The binder, a nanobody, covers a patch of β-strand on a cupin domain-containing protein from Actinomycetota, together with neighbouring loops and a short helical stretch. This surface mixes aromatic and aliphatic side chains with several acidic ones.

Target sequence: MEYEFTTGAPITEAEALAQVEALGFHGLAFDDAHDVDETLHWHEFDAVVWVISGAGSFADEHGEVTTMAPGCHLRAPAGWLHRSLAGTRARVVIGTDRPSEVWTSPINKDPADRPPELAGT

Starting nanobody: EVQLVESGGGVVQPGGSLRLSCAASGFTLSESFNYWYRQAAGIERELIATIFSPSFIKYVDSVKGRFTISRDNSENTMYLQMNSLRAEDTGLYYCARQRPLGDDPDYWGQGTLVTVSS

Computed backbone of the complex, before any changes:
């Protein structure tokens, strides 16, 4: 199963949070900033991500880099292998299909631990 | 620039109390996982308290019931209220930040020293 990436006109944080709620997802807004490339990983949850302001980038398991800018959004299934890249400076809204209170550790899971049922995602 | 600055450390007798502060800049504390760690001489840093939300607060067993983590979002400052202090609580106390979907803590304060002695 693959991720979906969509470009569009910039939207506000409130509009993005409303989109998350309309999907029945649990929303979180924050400033994302980091200077170190992540290692390849997956998450146990389906997620959506809107960029509100700023920019960031991620790479997939094949090394293909996608830049996210305001108005872009991403829908990613549980098990999708990716890594966020250094230099990200963005205000984002993230929605997940379960609340953060029940996420298991580590949040960024090792590719070797991915169950077979998620490997086709 | 992301920064964390601890304060409030000092010398206190056993059974005493201290309140540590962690002032954050360059990010919003309420939007990240935040931690208190401590390090005694010759020992690896120990995670002692975590806060993400009012419903996500965790402590290591050795401090439960004695230490309380909290934050003041209007001041972008996190606190550690330490009561019933013991000699084994002596050490350098650090605050740390982890992005909501990050791997590990990515920013650390310089630490504030707590000494518990009679």
């Amino acid at each position: 199963m693959e991720y979906e990436f969509t470009t569009g006109a910039p939207i506000t944080e409130a509009e993005a949070l409303a989109q998350v709620e309309a999907l029945g997802f649990h929303g979180l807004a924050f400033d994302d900033a980091h200077d170190v490339d992540e290692t390849l990983h997956w998450h146990e949850f389906d997620a959506v991500v809107w960029v509100i302001s700023g920019a960031g980038s991620f790479a997939d398991e094949h090394g293909e880099v996608t830049t996210m800018a305001p108005g872009c959004h991403l829908r990613a299934p549980a098990g999708w292998l990716h890594r966020s890249l250094a230099g990200t400076r963005a205000r984002v809204v993230i929605g997940t299909d379960r609340p953060s209170e029940v996420w298991t550790s580590p949040i960024n899971k090792d590719p070797a631990d991915r169950p077979p049922e998620l490997a086709g995602t | 620039e992301v920064q964390l600055v601890e304060s409030g450390g000092g010398v206190v007798q056993p059974g005493g109390s201290l309140r540590l502060s962690c002032a954050a800049s360059g990010f919003t504390l309420s939007e990240s996982f935040n931690y208190w760690y401590r390090q005694a001489a010759g020992i690896e840093r120990e995670l002692i308290a975590t806060i993400f939300s009012p419903s996500f607060i965790k402590y290591v067993d050795s401090v439960k019931g004695r230490f309380t983590i909290s934050r003041d979002n209007s001041e972008n400052t996190m606190y550690l209220q330490m009561n019933s202090l013991r000699a084994e609580d002596t050490g350098l106390y650090y605050c740390a930040r982890q992005r909501p979907l990050g791997d590990d803590p990515d920013y650390w304060g310089q630490g504030t020293l707590v000494t518990v002695s009679s």

Residues are numbered sequentially along each chain, not by an antibody scheme. Every structure and every effect on binding described here is computed, not measured.

The nanobody's CDR1 loop lies against the target strand carrying Phe30 and Asp31, and CDR2 meets the helix at target Ser100 and Glu101. CDR3 spans the acidic region around target Asp32, a nonpolar cluster around target Ile94, and the loop bearing target Asn108. Each candidate is built from and compared with the reference, the best design so far, which is initially the starting nanobody.

## Candidate 1: E31Y

Binder Glu31 rests on target Phe30, hydrogen-bonds to the backbone of Asp31 and forms a salt bridge with Arg91, although it also lies near the negative charge of Asp31. The E31Y variant's predicted grip on the target is looser than before. No reliable pose emerges, but the salt bridge is plausibly worth more than relief from the repulsion.

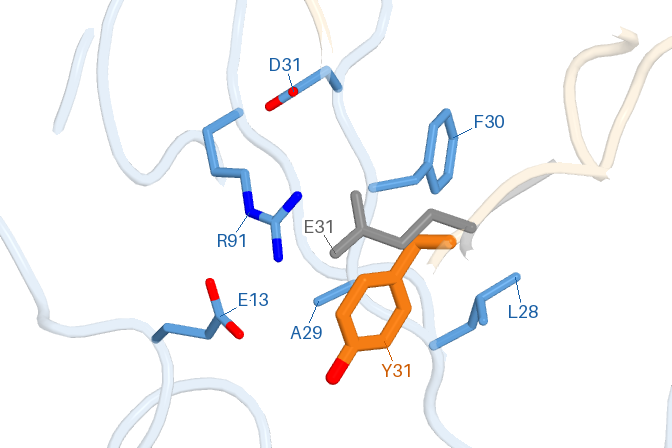
E31Y near target Phe30, Asp31 and Arg91, with the old side chain in gray, the new one in orange and target residues in blue. The close-ups each come from a single predicted structure, whose polar contacts are dashed; the text goes by what most predictions agree on, which may be fewer bonds.

## Candidate 2: D103E

Binder Asp103, in CDR3, lies against target Asn108 and hydrogen-bonds to it. With D103E, the nanobody likely ranks far below the reference as a binder, and its placement is uncertain. Glutamate keeps the charge and adds one methylene, which suggests that side-chain length matters here.

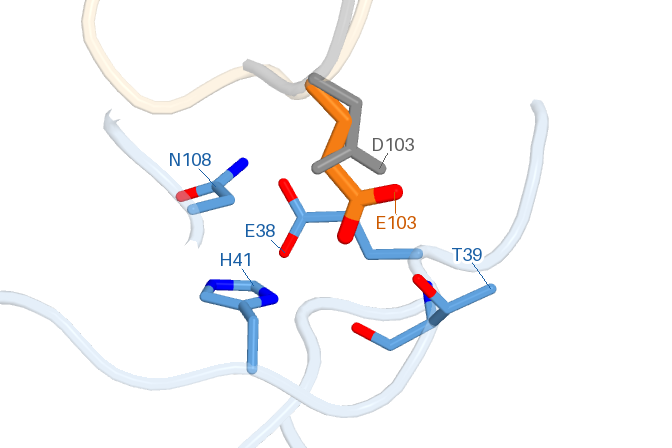
D103E laid onto the earlier design's pose, with target Glu38, Thr39, His41 and Asn108.

## Candidate 3: P100M

Binder Pro100, also in CDR3, sits against target Phe30. For the P100M variant, predicted affinity relative to the reference falls sharply. The new contacts cannot be assigned. Both residues are nonpolar, but only proline restrains the backbone, so it may be holding the loop in shape.

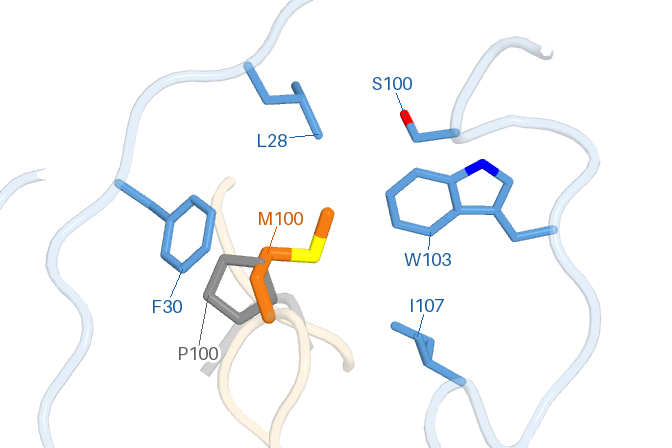
P100M with target Leu28, Phe30, Trp103 and Ile107.

## Candidate 4: R99L+G102D

In CDR3, binder Arg99 forms salt bridges with target Asp32 and Glu38, and both touches and hydrogen-bonds to His34. Binder Gly102 grazes target Asn108. The R99L+G102D variant's modelled grip is much looser than before, with no dependable pose. Removing a positive charge and adding a negative one may suit this acidic surface poorly, though the two effects cannot be separated.

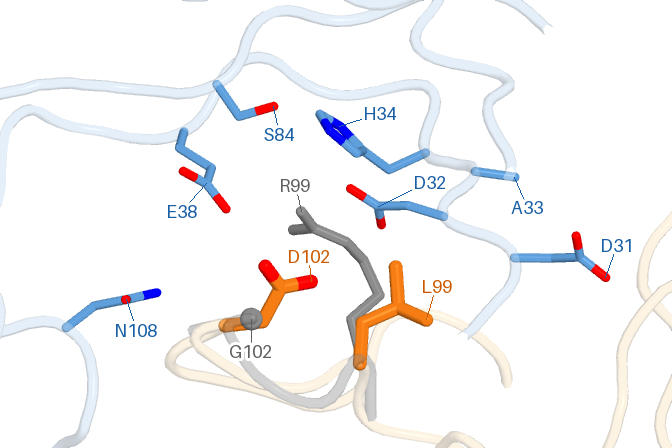
R99L+G102D laid onto the earlier design's pose, with target Asp32, His34, Glu38 and Asn108.

## Candidate 5: D103K+Y107E

These CDR3 edits replace binder Asp103, the partner of target Asn108, and binder Tyr107, which hydrogen-bonds to target Asp35. With D103K+Y107E, the nanobody is expected to bind far less well than the reference. Its position is unresolved. Lysine may be too long for the aspartate's site, and the glutamate could repel target Asp35.

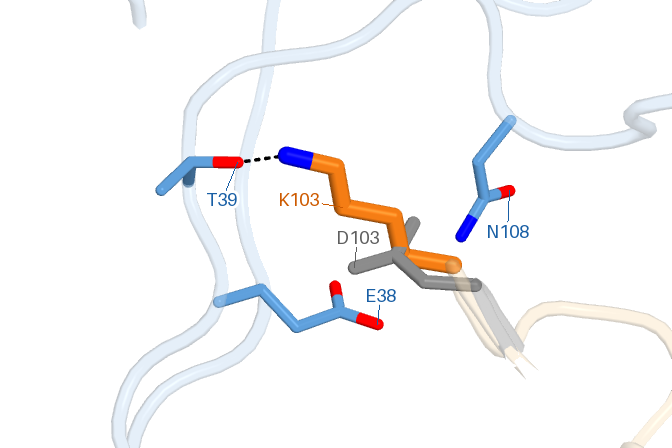
D103K with target Glu38, Thr39 and Asn108.

## Candidate 6: R99T+G102S

Small hydroxyl-bearing residues replace binder Arg99, with its salt bridges, and binder Gly102, beside target Asn108. For R99T+G102S, computed affinity drops steeply. No trustworthy pose is available to explain this. No negative charge is introduced, so lost arginine contacts, lost glycine flexibility or both may be responsible.

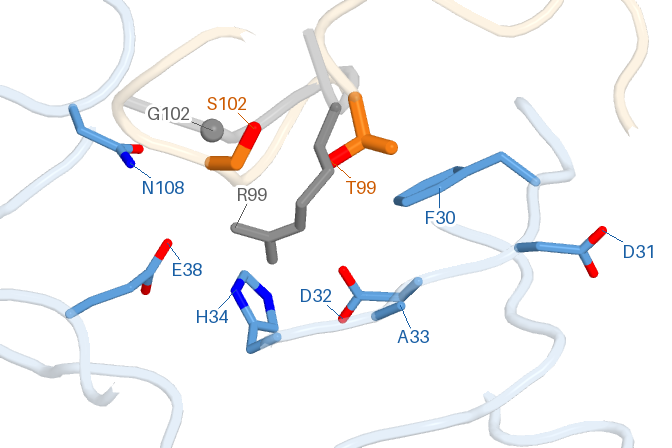
R99T+G102S with target Phe30, Asp32, His34, Glu38 and Asn108.

## Candidate 7: D103Y

An aromatic ring takes the place of binder Asp103, which hydrogen-bonds to target Asn108. The D103Y variant's predicted hold is far weaker than before, and its contacts are indeterminate. Tyrosine can also form hydrogen bonds, but at a much greater reach. As with glutamate, the site seems to prefer the short aspartate.

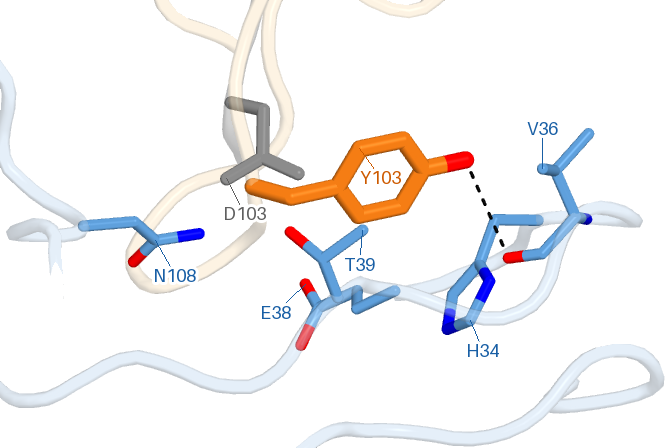
D103Y with target His34, Glu38, Thr39 and Asn108.

## Candidate 8: S53G+L101H

Binder Ser53, in CDR2, only brushes target Glu101. Binder Leu101, in CDR3, nestles among target Phe45, Ile94 and Trp103 while its backbone hydrogen-bonds to Asn108. With S53G+L101H, the nanobody likely ranks far below the reference and cannot be placed with confidence. Polar histidine may be a poor match for the nonpolar cluster, although glycine could also loosen CDR2.

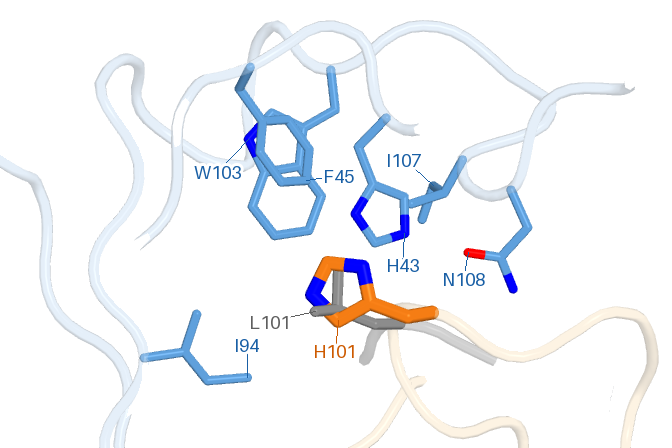
L101H laid onto the earlier design's pose, with target Phe45, Ile94, Trp103 and Asn108.

## Candidate 9: F33W

Binder Phe33, in CDR1, only just reaches target Ile107. For the F33W variant, predicted affinity rises greatly, and this design becomes the reference.

The tryptophan lightly touches target Ser100, Trp103 and Ile107, and contacts shift elsewhere. Binder Asp103 now lies along target Pro106, Ile107 and Asn108, adding hydrogen bonds to that loop's backbone. Binder Glu31 loses its hydrogen bond to the target backbone, binder Leu101 eases off target Phe45, and binder Arg99 merely skims target Asp32, Ala33 and His34. The indole's own contacts are modest for so large a gain, so it may act by seating the nanobody better against the target loop.

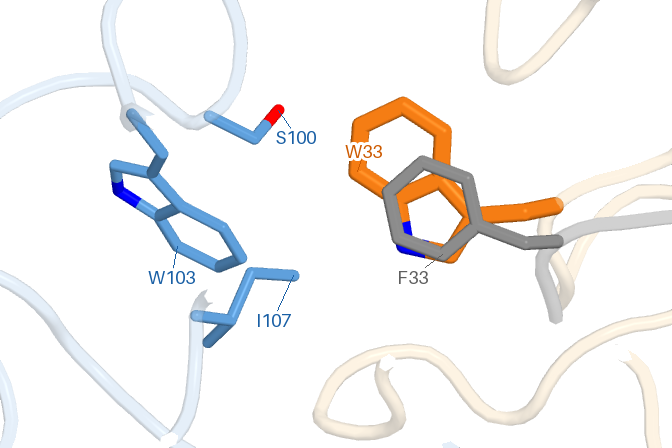
F33W with target Ser100, Trp103 and Ile107.

## Candidate 10: L101I+D103H

Binder Leu101 now contacts target Ile94 and Trp103, and binder Asp103 hydrogen-bonds to target Ile107 and Asn108. The L101I+D103H variant's computed grip is much looser than before, and no convincing pose is found. Isoleucine branches closer to the backbone and histidine lacks the carboxylate, so either could disturb the fit.

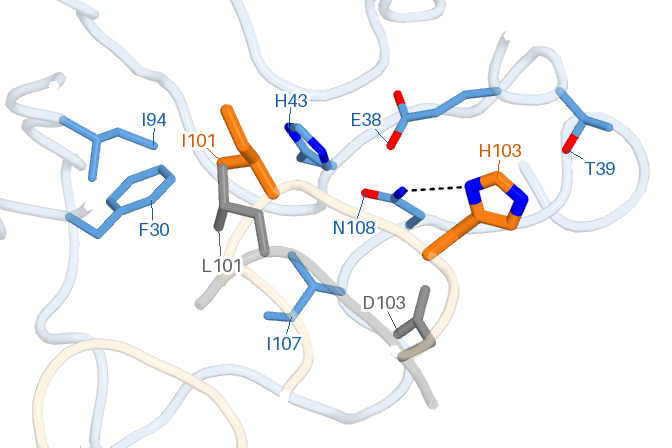
L101I+D103H with target Phe30, Ile94, Ile107 and Asn108.

## Candidate 11: R99N

In the reference, binder Arg99 makes only glancing contact with target Asp32, Ala33 and His34. With R99N, the nanobody likely ranks below the reference as a binder.

The asparagine meets target Phe30 and hydrogen-bonds to the backbone of Asp31. Elsewhere, binder Ser53 replaces Ser55 as the partner of target Glu101, and binder Glu31 sits near the like charge of target Glu13 instead of Asp31. These contacts do not clearly explain the decline, though a polar amide may be an indifferent neighbour for a phenyl ring.

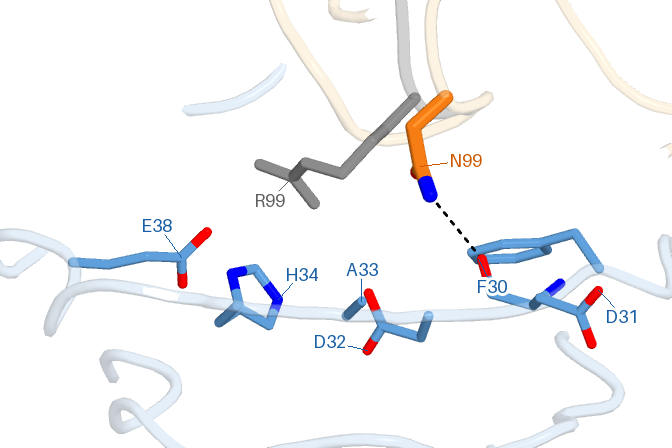
R99N with target Phe30, Asp31, Asp32 and His34.

## Candidate 12: L101W

Binder Leu101, lodged against target Ile94 and Trp103, is exchanged for tryptophan. For L101W, expected affinity falls a long way, and the binding arrangement is uncertain. Since tryptophan is also hydrophobic, its size or shape is the probable difficulty.

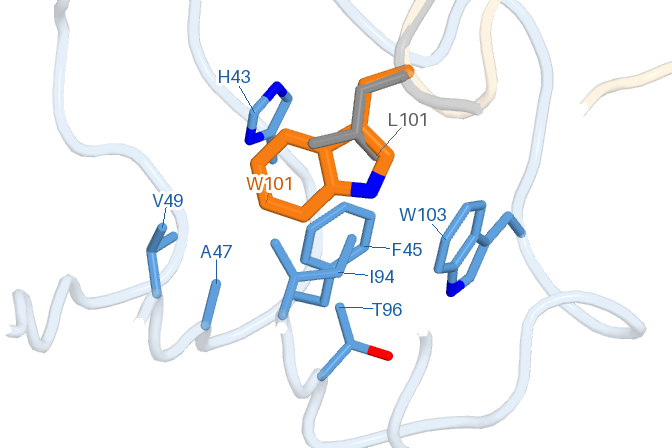
L101W with target His43, Phe45, Ile94 and Trp103.

## Candidate 13: F56T+R99M

Binder Phe56, in CDR2, leans on target Glu101, while binder Arg99 skims target Asp32 to His34. The F56T+R99M variant's predicted grip is tighter than before, and both edits join F33W in the reference.

The threonine scarcely reaches target Ser100 and Glu101, whereas the methionine settles on target Phe30. Binder Trp33 also closes onto target Ser100, and binder Pro100 onto target Leu28. A flexible nonpolar chain plausibly suits the phenyl ring, but neither edit is tested alone, so the gain belongs to the pair.

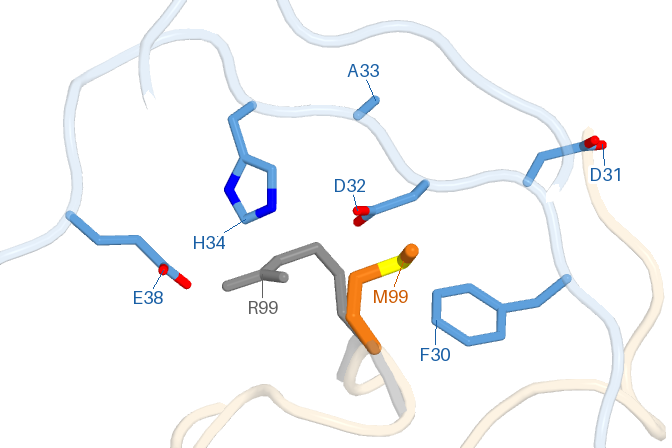
R99M with target Phe30, Asp31, Asp32 and His34.

## Candidate 14: T56Y+G102S

Binder Thr56 lies at the fringe of target Ser100 and Glu101, and binder Gly102 at the fringe of target Ile107 and Asn108. With T56Y+G102S, the nanobody is expected to rank below the reference.

The tyrosine rests on target Glu101, and the serine adds no firm contact. Binder Ser53 gains a hydrogen bond to target Glu101 and binder Leu101 regains target Phe45, but binder Phe52 and Pro100 lose their packing with target Ser100 and Leu28, respectively. The losses may outweigh the gains, and either edit could cause them.

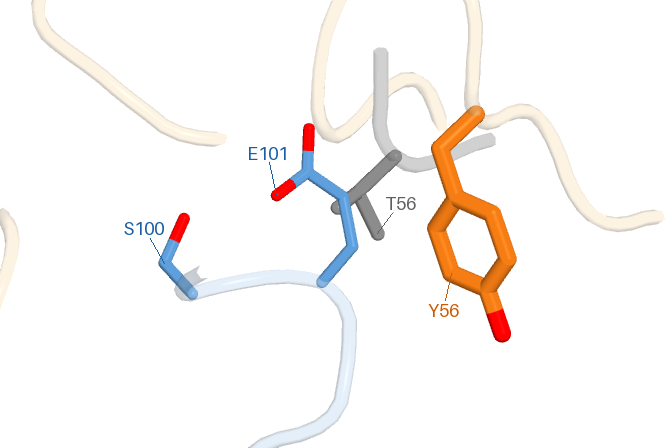
T56Y with target Ser100 and Glu101.

## Candidate 15: T56L

This time binder Thr56, in faint contact with the target helix, changes alone. For T56L, predicted affinity stays about level, and the reference keeps threonine. The leucine presses on target Glu101, while binder Trp33 and Pro100 ease away from target Ser100 and Leu28. These changes may roughly cancel.

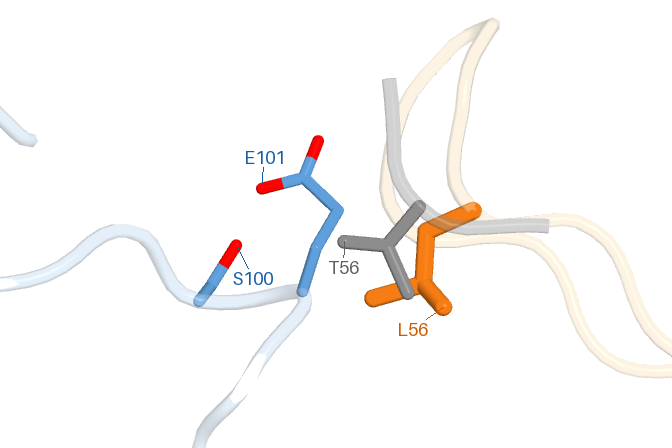
T56L with target Ser100 and Glu101.

## Candidate 16: S55R+G102L

Binder Ser55, in CDR2, hydrogen-bonds to target Glu101, and binder Gly102 grazes target Ile107 and Asn108. The S55R+G102L variant's modelled grip is far looser than before.

Despite the nearby acid, the arginine finds no stable partner, and the leucine only brushes the target loop. Binder Phe52 loses its packing with target Ser100, as does binder Asp103 with target Ile107. The missing hydrogen bond, or added bulk at either site, may unseat the loops.

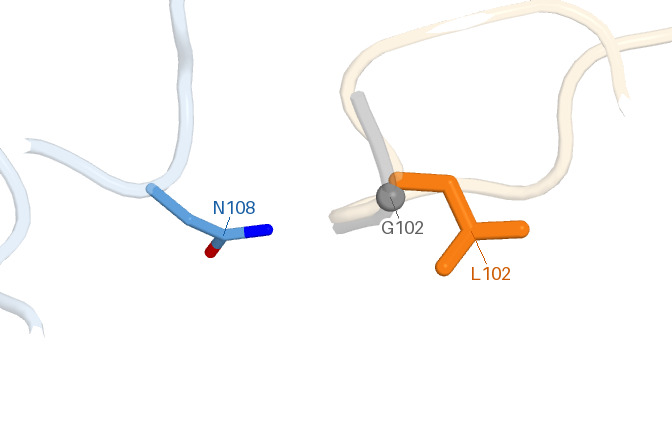
G102L with target Asn108.

## The final design and what the target favors

The best design is candidate 13, which carries F33W+F56T+R99M. It is predicted to bind far better than the starting nanobody, and its interface is modelled with moderate confidence.

Final nanobody: EVQLVESGGGVVQPGGSLRLSCAASGFTLSESWNYWYRQAAGIERELIATIFSPSTIKYVDSVKGRFTISRDNSENTMYLQMNSLRAEDTGLYYCARQMPLGDDPDYWGQGTLVTVSS

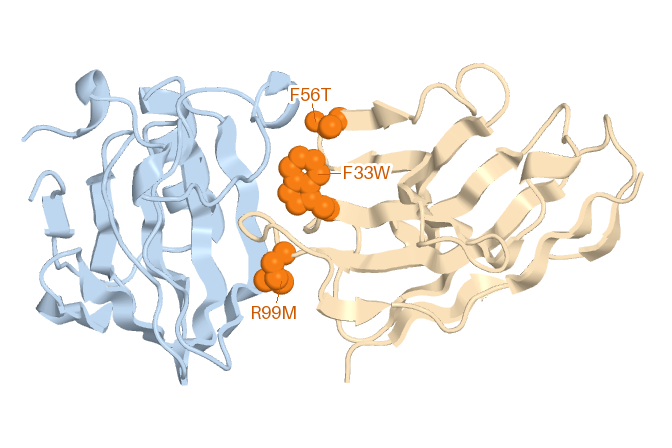
The final complex, with the target in pale blue, the binder in pale orange and the side chains changed by F33W+F56T+R99M as orange spheres.

The predictions favor a CDR3 that pairs nonpolar packing with a precise polar anchor. Binder Met99 and Pro100 cover target Phe30, with the proline also reaching Leu28, and binder Leu101 fits against target Ile94 and Trp103. The short carboxylate of binder Asp103 ties into the target loop at Ile107 and Asn108.

In CDR1, the large aromatic Trp33 gives the clearest predicted gain from a single edit, and Glu31 supplies an acid for target Arg91. In CDR2, Phe52 contacts target Leu28 and Ser100, and the small Ser55 hydrogen-bonds to target Glu101. Binder position 56 accepts threonine or leucine about equally.

In the binder, the predictions argue against lengthening or enlarging Asp103, and against tryptophan at 101, methionine at 100, asparagine at 99 and tyrosine at 31. Gly102 is also best kept, since every candidate that replaces it fares worse, although always in company with another edit.